The target is the putative oxidoreductase YusZ from Nitrosopumilales.

Target sequence: MNNAGYGLFGCVEDVSIEDFKKQFETNFFGIIRLIQHVAPIMRNQGAGFIVNISSIAGRIGFPASPAYISSKFALEGLSESLRYELDPFGVKTIIIEPGVIKTSFFSSMKIVEPKQDSPYKDITAKVISGVKMMSEMGTEPSEVAKMVVKSIHDKVPLPRYIVGTDAAMFLEAKKMKTDLEFENYLKKELFSE

Starting minibinder: MDTEDMTEEELKEVAERAYLSYENGIISKELVLAILDELEKLADGSMKELFELLEYFRKEINQ

Computed backbone of the complex, before any changes:
Amino acid sequence: MNNAGYGLFGCVEDVSIEDFKKQFETNFFGIIRLIQHVAPIMRNQGAGFIVNISSIAGRIGFPASPAYISSKFALEGLSESLRYELDPFGVKTIIIEPGVIKTSFFSSMKIVEPKQDSPYKDITAKVISGVKMMSEMGTEPSEVAKMVVKSIHDKVPLPRYIVGTDAAMFLEAKKMKTDLEFENYLKKELFSE
Amino acid sequence: MDTEDMTEEELKEVAERAYLSYENGIISKELVLAILDELEKLADGSMKELFELLEYFRKEINQ
């Protein structure tokens, strides 16, 4: 389960490979290690739930956060693969997809400041400002927790559960639009003032 | 919430997995505490072992 344990922000050219790797250690490899420990136990019991906290960032490539985005996309792929592997043993794999979760100023964001000569200063600043504003007005952690609990209570758990009005809006837009239409929609939502 | 009653052992197992995720840095302090609160709401008042486990985890998380 992971949503906001660690979120790295910065454009690809401004983020070190080491920071990319750290993002993946937390959001991807850490999850794999936990699954490797618990899956044999649940499989032998013939029952269990693996609930992975992803994000709309696992479905949509937002700018200035490619390390975070790619780690969440990887988690989505892992979860889909794992669902086929564990279903025969009665173990359910579930993905929770929140939008921006309300956090304190000092929680889980790491911001890589653009280098002095970076051409990405403006886009980086806009994205970071938007995320900070949305995190102050975003989905309460209790709403995510409620969905986690609901997912393991449902008689027939869905593979994915979306949490938050922002998540629902963006994912519906992506579903209903062509790639170019969605790209234009996202630019307008992120960069219009 | 859809309601099928969970046993005390099932609720304890969810709590333990949530705490392990927090301990390994996978979920935030705020999220793990929120999950423990939701599990407590599902608890029958007679589930003394669960309440003891939740209190222990809250103490460890908040130290």
């Amino acid at each position: 389960m992971n949503n906001a344990g660690y979120g790295l922000f910065g454009c690809v050219e401004d983020v070190s490979i080491e920071d990319f790797k750290k993002q993946f250690e937390t959001n991807f490899f850490g999850i794999i290690r936990l699954i490797q420990h618990v899956a044999p136990i649940m499989r032998n019991q013939g029952a269990g739930f693996i609930v992975n906290i992803s994000s709309i960032a696992g479905r949509i490539g937002f700018p200035a956060s490619p390390a975070y985005i790619s780690s969440k996309f990887a988690l989505e792929g892992l979860s889909e693969s794992l669902r086929y592997e564990l279903d025969p043993f009665g173990v359910k794999t579930i993905i929770i997809e929140p939008g921006v979760i309300k956090t304190s100023f000092f929680s889980s964001m790491k911001i890589v400041e653009p280098k002095q000569d970076s051409p990405y200063k403006d886009i980086t600043a806009k994205v970071i400002s938007g995320v900070k504003m949305m995190s102050e007005m975003g989905t309460e952690p209790s709403e995510v927790a409620k969905m986690v609990v609901k997912s393991i209570h449902d008689k027939v758990p869905l593979p994915r559960y979306i949490v938050g009005t922002d998540a629902a809006m963006f994912l519906e837009a992506k579903k209903m639009k062509t790639d170019l239409e969605f790209e234009n929609y996202l630019k307008k939502e992120l960069f219009s003032e | 919430m859809d309601t099928e009653d969970m046993t005390e052992e099932e609720l304890k197992e969810v709590a333990e997995r949530a705490y392990l995720s927090y301990e390994n840095g996978i979920i935030s302090k705020e999220l793990v505490l929120a999950i423990l609160d939701e599990l407590e709401k599902l608890a029958d008042g007679s589930m003394k072992e669960l309440f003891e486990l939740l209190e222990y985890f809250r103490k460890e998380i908040n130290q």

All structures and effects on binding described here are computer predictions, not measurements.

## Design 1: position 17

Arg17, in the binder's first helix, was mutated to Phe, and the modelled interface improved. The arginine had rested against the target's Met42 and hydrogen bonded to the backbone of Phe49. The new ring instead settled among target residues Leu34, Val38 and Ile50, where a helix meets a strand. Binder Val14 and both Ile27 and Leu31 also reached that strand, at Phe49 and Ile53 respectively, though Leu31 let go of Ala145. Covering this greasy patch was probably worth more than the hydrogen bond. This design became the parent sequence.

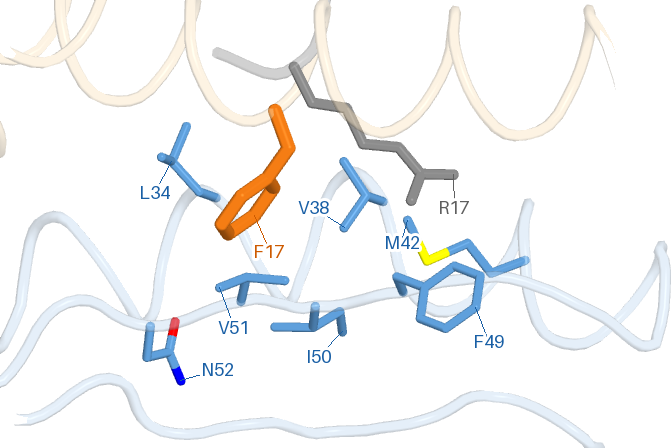
Arg17 to Phe near target Leu34, Val38, Met42 and Ile50, with the old side chain gray, the new one orange and target residues blue. In every panel, a dashed line is a polar contact in that particular model; some don't hold up in repeat predictions, and the text doesn't count them.

## Design 2: positions 6, 21 and 31

Met6 to Tyr, Ser21 to Asn and Leu31 to Ile together gave much lower predicted affinity. In the binder's opening loop, Tyr6 kept the target's Ile152 and His153 but lost Phe49. In the second helix, Ile31 held on to target Val144 while trading Ile53 for Ile101 and Pro141. Position 21 only grazed target Leu34 either way. A looser hold on the target's strand may explain the drop, and the parent sequence was kept.

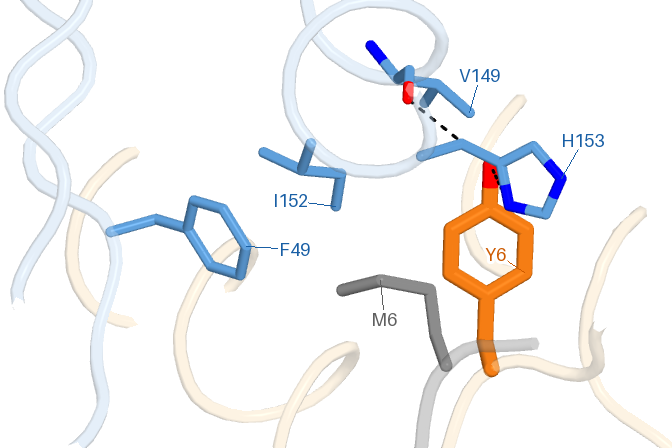
Met6 to Tyr beside target Phe49, Ile152 and His153.

## Design 3: positions 24, 30 and 42

With Asn24 to Ser, Glu30 to Ser and Leu42 to His, predicted affinity was essentially unchanged. Binder Glu30 had lain against the target's Ser104 and Pro141, whereas serine only brushed the proline. His42 took over leucine's contact with target Val149, position 24 stayed marginal, and binder Ile26 gained a backbone hydrogen bond to target Gly5. These positions seemed tolerant, but the mutations were not carried forward.

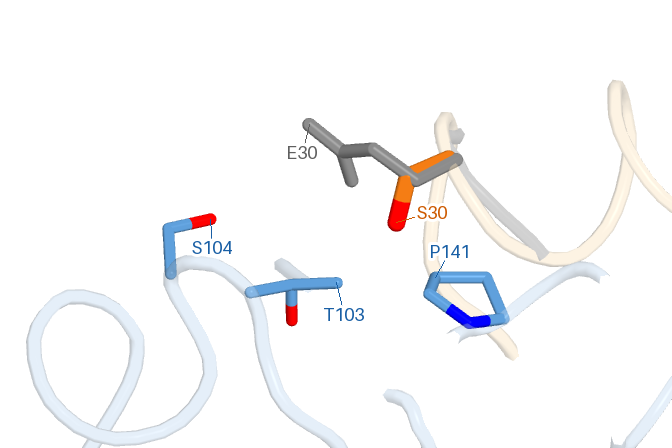
Glu30 to Ser near target Ser104 and Pro141.

## Design 4: positions 6, 17 and 38

This design combined Met6 to Val, Phe17 back to Arg and Glu38 to Trp. The modelled interface deteriorated severely, and the binder could no longer be placed reliably. Besides the ring at 17, the parent sequence had used Met6 against target Phe49, Ile152 and His153, and Glu38 against Ala145, Lys146 and Val149. Restoring arginine alone would merely have recreated the starting design, so the shorter valine, the bulky tryptophan or both probably added to the damage.

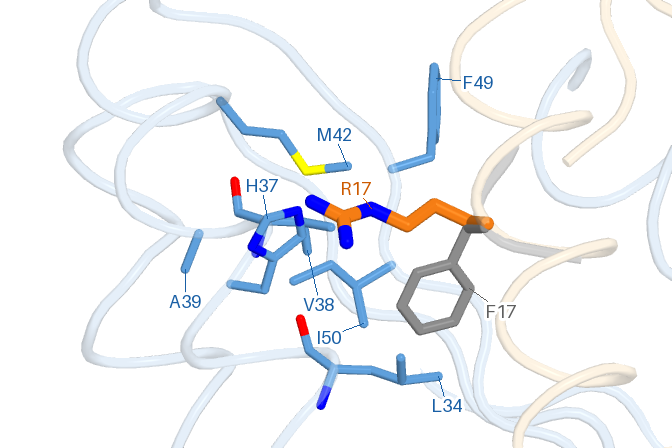
Phe17 to Arg, laid onto the parent's pose, near target Leu34, Val38 and Ile50.

## Design 5: positions 4, 17 and 42

Predicted affinity fell sharply after Glu4 to Lys, Phe17 to Ala and Leu42 to Asn. Alanine, with only a methyl group, made no lasting contact where the ring had met target Leu34, Val38 and Ile50. Lys4 lost the backbone hydrogen bonds to target His153, and Asn42 hardly reached Val149. The binder shifted, and its Met6, Val14 and Ile27 lost hydrophobic partners too. Emptying the patch around position 17 was a plausible cause, though not an isolated one.

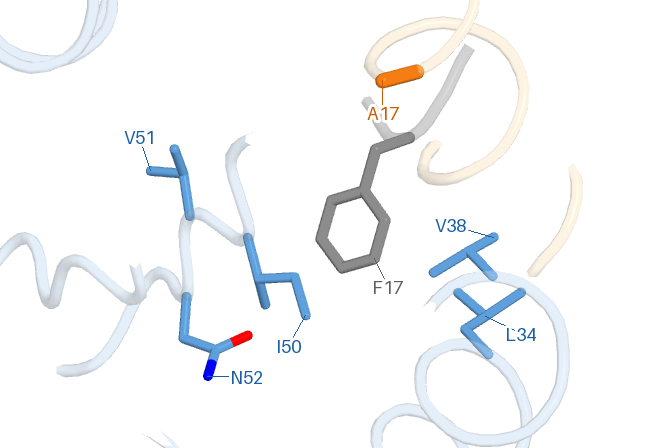
Phe17 to Ala opposite target Leu34, Val38 and Ile50.

## Design 6: positions 4, 13 and 34

The mutations were Glu4 to Asp, Glu13 to Asp and Ala34 to Ile, and the modelled interface deteriorated badly. Asp4 no longer held the target's His153, while Asp13 swapped a hydrogen bond to Gln45 for contact with Met42. Binder Ala34 had sat against target Pro141, and isoleucine added Ser142 and Ala145. Yet its second-helix neighbours Leu31, Ile35 and Leu39 lost target Ile53, Val148 and Val149, respectively. The larger, branched side chain may have propped the helix away from the surface.

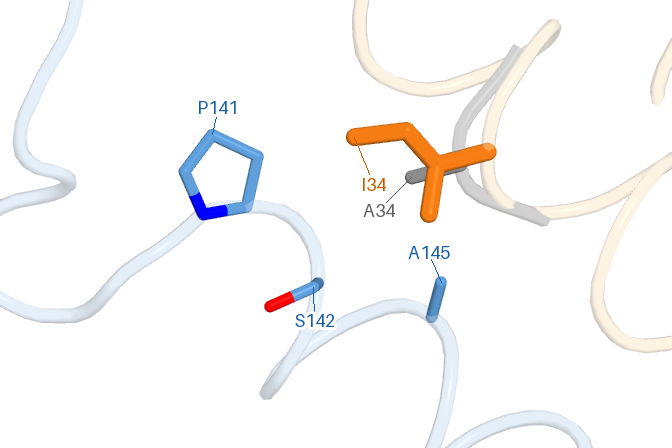
Ala34 to Ile against target Pro141, Ser142 and Ala145.

## Design 7: positions 5, 30 and 35

Asp5 to Gln, Glu30 to Ile and Ile35 to Glu left predicted affinity far lower, with no dependable binding arrangement. Binder Asp5 had been peripheral, and Glu30 had already been replaced once without evident cost. Suspicion therefore fell mostly on Ile35, which had nestled against the target's Ala145 and Val148. A charged carboxylate there would have to give up water without finding an obvious polar partner.

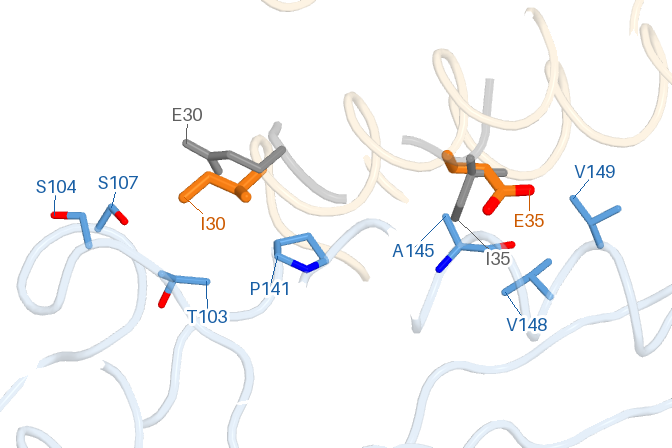
Ile35 to Glu and Glu30 to Ile near target Ser104, Pro141, Ala145 and Val148.

## Design 8: positions 10, 21 and 48

Glu10 to Met, Ser21 to Asn and Lys48 to Glu raised predicted affinity. The contacts did little to explain why. Position 10 skimmed the target's Phe49 before and after, Asn21 added a light touch on target Ile31, and position 48, in the third helix, stayed clear of the interface. Binder Leu31 also picked up target Pro141. Methionine may suit an aromatic neighbour better than glutamate does, but no mutation could be credited individually. All three entered the parent sequence.

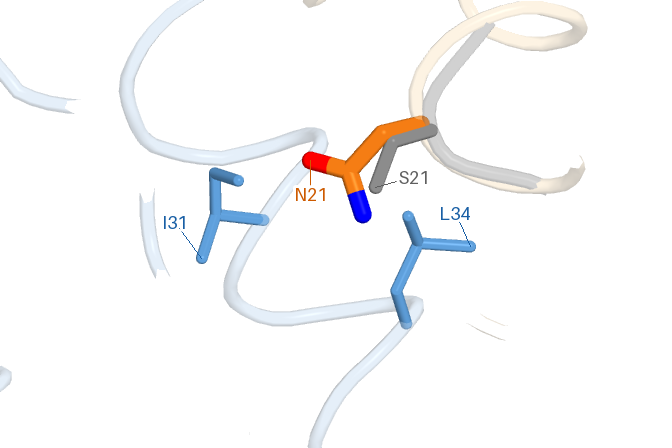
Ser21 to Asn beside target Ile31 and Leu34.

## Design 9: positions 10, 21 and 26

When Met10 went back to Glu, alongside Asn21 to Thr and Ile26 to Leu, the modelled interface deteriorated. Glu10 drifted from target Phe49, and Thr21 lost its slight contact with target Ile31. In the loop between the first two binder helices, Leu26 touched target Asn27, Gly30 and Ile31 but lacked isoleucine's backbone hydrogen bond to Gly5. These small losses apparently outweighed gains elsewhere, such as binder Phe17 reaching target Val51.

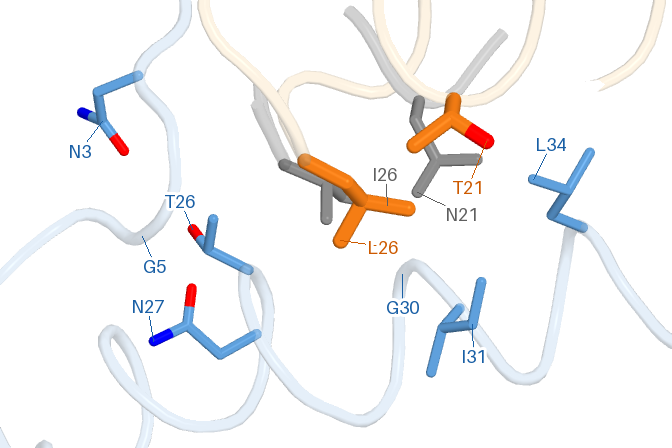
Ile26 to Leu and Asn21 to Thr near target Gly5, Gly30, Ile31 and Leu34.

## Design 10: position 38

Glu38 to Asp, on its own, made predicted affinity much lower and left the binder's placement uncertain. From the second helix, glutamate had stretched across the target's Ala145, Lys146 and Val149. Aspartate has the same charge but is one methylene shorter, so charge alone was not enough. The position probably needs the longer stem to lie along the target helix, and aspartate's weaker preference for helices may also have mattered.

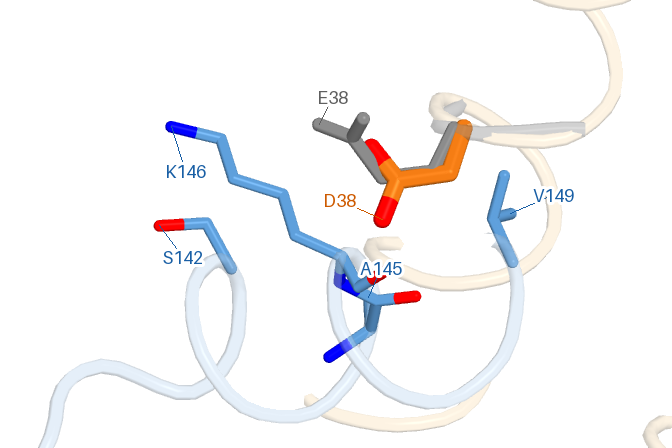
Glu38 to Asp, laid onto the parent's pose, near target Ala145, Lys146 and Val149.

## Design 11: positions 6, 17 and 31

Next came Met6 to Val, Phe17 to Ile and Leu31 to Lys. The modelled interface deteriorated so far that no trustworthy pose remained. Each mutation altered a hydrophobic contact: Met6 with target Ile152, Phe17 with the Leu34 patch, and Leu31 with Ile53, Pro141 and Val144. Valine and isoleucine are smaller than the residues they replaced, and lysine brought charge to a nonpolar site, so any of them could have contributed.

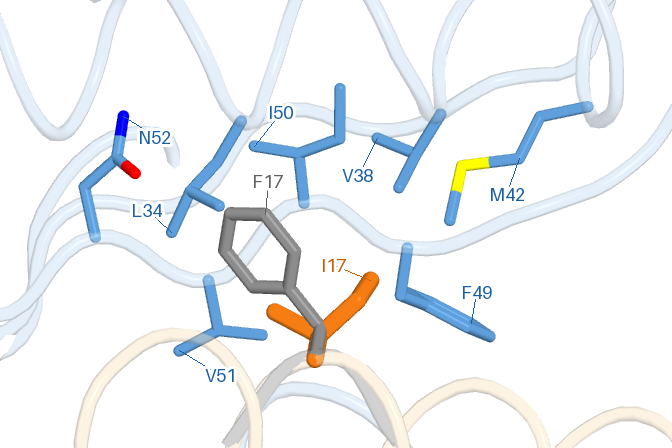
Phe17 to Ile, laid onto the parent's pose, near target Leu34, Val38 and Ile50.

## Design 12: positions 13, 42 and 45

After Glu13 to Ser, Leu42 to Val and Gly45 to Pro, predicted affinity was higher. Ser13 gave up a hydrogen bond to the target's Gln45 and only brushed Met42 and Phe49, while Val42 preserved the contact with target Val149. Binder position 45, in the loop before the third helix, had no lasting contact either way. Proline might have stiffened that loop, but the contacts offered no clear explanation. This became the new parent sequence.

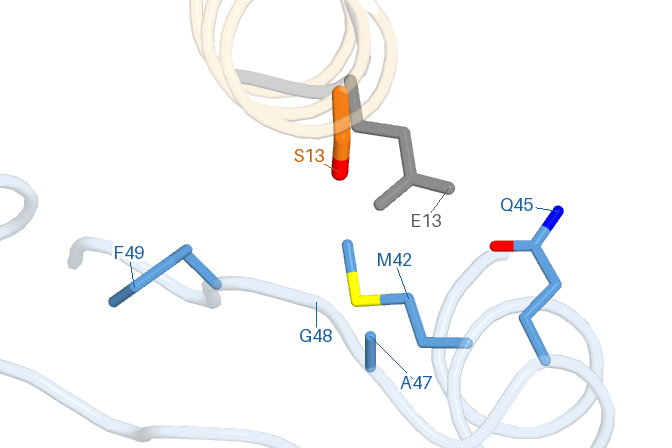
Glu13 to Ser near target Met42, Gln45 and Phe49.

## Design 13: positions 10, 22 and 24

The modelled interface held about steady with Met10 to Asp, Tyr22 to Asn and Asn24 to Gln. Asp10 sat against target Phe49 as methionine had, suggesting that this position did not strictly need a hydrophobic residue. Asn22 lost a faint contact with target Asn2, while Gln24 leaned more firmly on Leu34 and binder Phe17 reached target Ile35. The parent sequence stayed as it was.

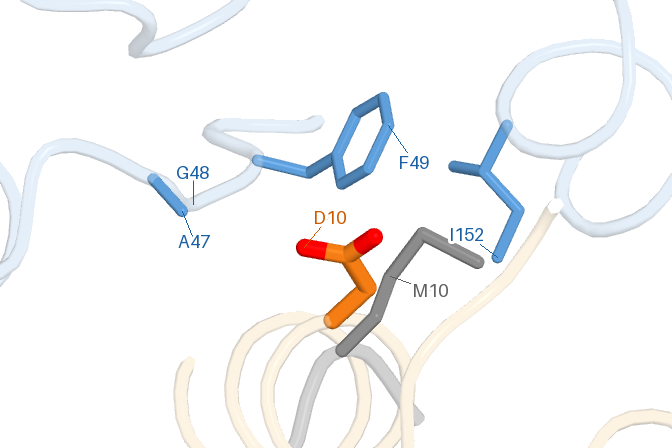
Met10 to Asp beside target Phe49.

## Design 14: positions 4, 17 and 22

Glu4 to Gln, Phe17 to Leu and Tyr22 to Leu brought a steep drop in predicted affinity. Gln4 made additional hydrogen bonds to the backbone of target Ile152 and Asp154, and position 22 remained marginal. But where phenylalanine had engaged target Leu34, Val38, Ile50 and Val51, leucine only skimmed Val38, Met42 and Phe49. Binder Ile35 and Leu39 also lost target Val148 and Val149. Hydrophobicity alone seemed insufficient at 17 without the ring's size and shape.

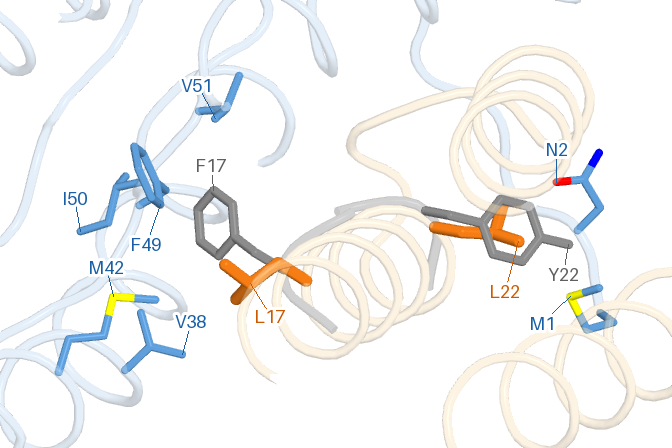
Phe17 to Leu and Tyr22 to Leu near target Asn2, Val38, Met42 and Phe49.

## Design 15: positions 27, 34 and 38

The modelled interface deteriorated with Ile27 to Ala, Ala34 to Met and Glu38 to Gln. Shortening the binder's loop residue 27 removed its contact with target Ile53. Met34 added target Ser142, but binder Leu31 lost Pro141, perhaps another sign of crowding. Gln38, as long as glutamate, kept target Ala145 and Lys146 and also reached Val149. That fitted a need for length at 38, while leaving the value of its charge unresolved.

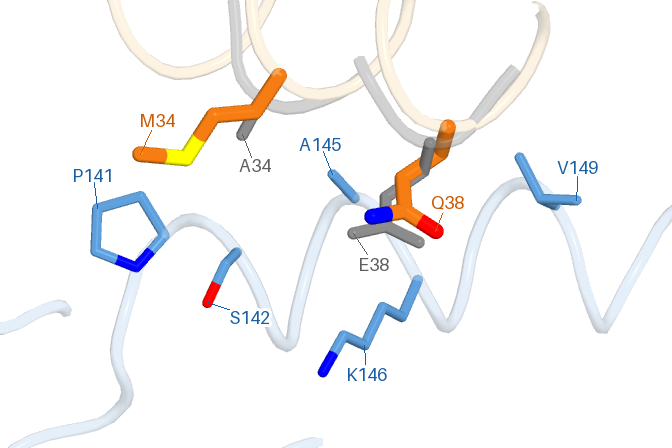
Glu38 to Gln and Ala34 to Met along target Pro141, Ser142, Ala145, Lys146 and Val149.

## Design 16: position 14

A single mutation in the first helix, Val14 to Phe, lowered predicted affinity. The ring retained valine's partners, target Phe49 and Ile152, and extended to Val51 and Val148. Nearby contacts rearranged: binder Met6 replaced Met10 against Phe49, and binder Leu31 moved from target Pro141 to Ala145. Valine probably already fitted this space, so extra bulk disturbed the surrounding fit even though it touched more of the target.

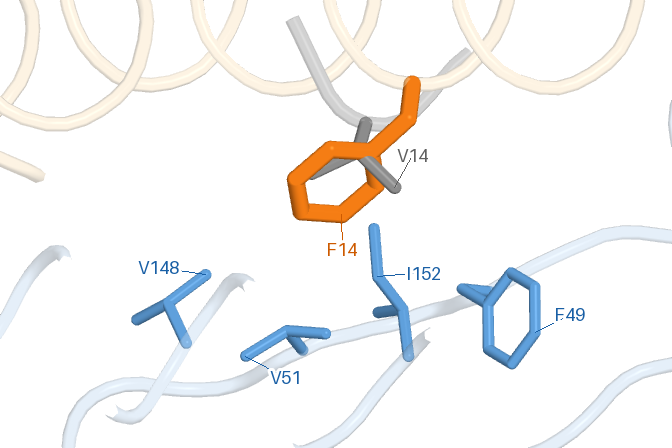
Val14 to Phe among target Phe49, Val51, Val148 and Ile152.

## Design 17: positions 3, 17 and 22

Predicted affinity was far lower for Thr3 to Gln, Phe17 to Thr and Tyr22 to Thr. None of the new residues stayed in contact with the target. Thr3 had rested on target His153 and Tyr22 had grazed Asn2, but the likeliest major loss was at 17, where small, polar threonine could not cover the hydrophobic patch. Binder Ile35 and Leu39 again came away from target Val148 and Val149.

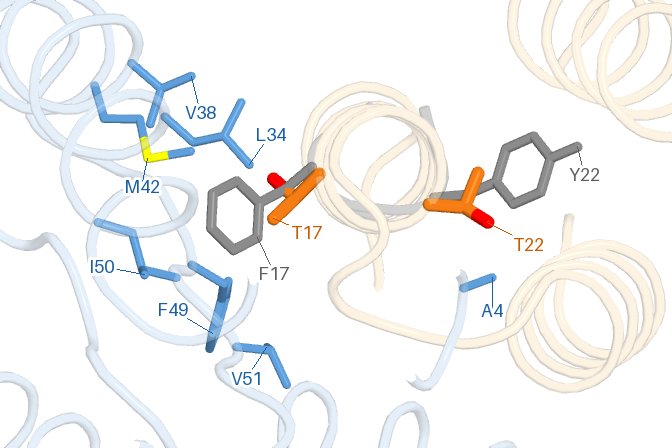
Phe17 to Thr and Tyr22 to Thr, with target Ala4, Leu34, Val38, Ile50 and Val51.

## Design 18: positions 10, 17 and 20

With Met10 to Tyr, Phe17 to Asn and Leu20 to Phe, the modelled interface deteriorated greatly. Tyr10 reached target Ala47 as well as Phe49, and Phe20 kept leucine's contact with Leu34. Polar Asn17, however, only grazed the patch that the ring had covered. Binder Met6 lost target Ile152 and His153, and Ile26 lost its hydrogen bond to Gly5. Aromatic rings elsewhere on the first helix apparently could not stand in for one at 17.

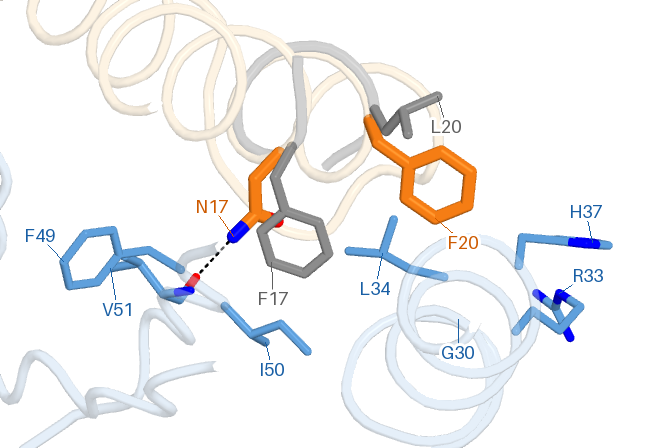
Phe17 to Asn and Leu20 to Phe near target Leu34, Phe49, Ile50 and Val51.

## What the predictions favor

The best overall was design 12, with a confidently modelled interface and much higher predicted affinity than the start. It carried Glu10 to Met, Glu13 to Ser, Arg17 to Phe, Ser21 to Asn, Leu42 to Val, Gly45 to Pro and Lys48 to Glu.

Final sequence: MDTEDMTEEMLKSVAEFAYLNYENGIISKELVLAILDELEKVADPSMEELFELLEYFRKEINQ

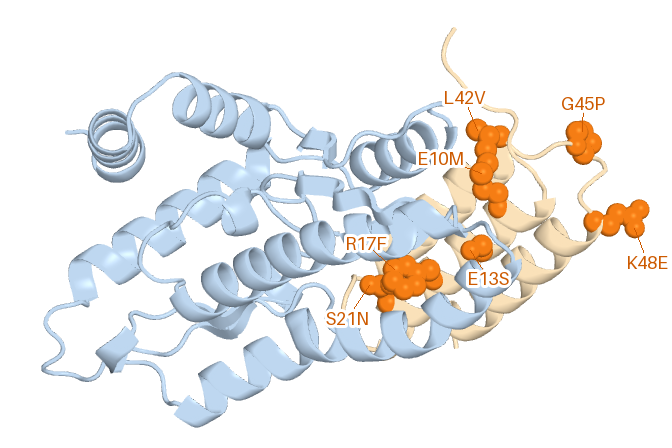
The final complex, with the target pale blue, the binder pale orange and side chains that differ from the start as orange spheres.

Above all, the predictions favor phenylalanine at binder position 17, against target Leu34, Val38, Ile50 and Val51. It beat arginine directly, and every design that replaced it fared far worse, though always alongside other mutations.

Around it, they favor modestly sized nonpolar side chains: Met6 and Val14 at target Ile152, Leu20 and Ile26 at Leu34, and Ile27 and Leu31 at Ile53. Along the target helix from Pro141 to Val149, the preferred binder residues are a small Ala34, hydrophobic Ile35 and Leu39, and a long Glu38. Backbone hydrogen bonds from binder Glu4 to target His153 and from Ile26 to Gly5 complete the modelled fit, while positions 10, 22, 24, 30 and 42 appear more forgiving.

The clearest things to avoid are aspartate at 38 and phenylalanine at 14, each unfavorable on its own. Combined mutations also argue against charge at 31 or 35 and added bulk at 34.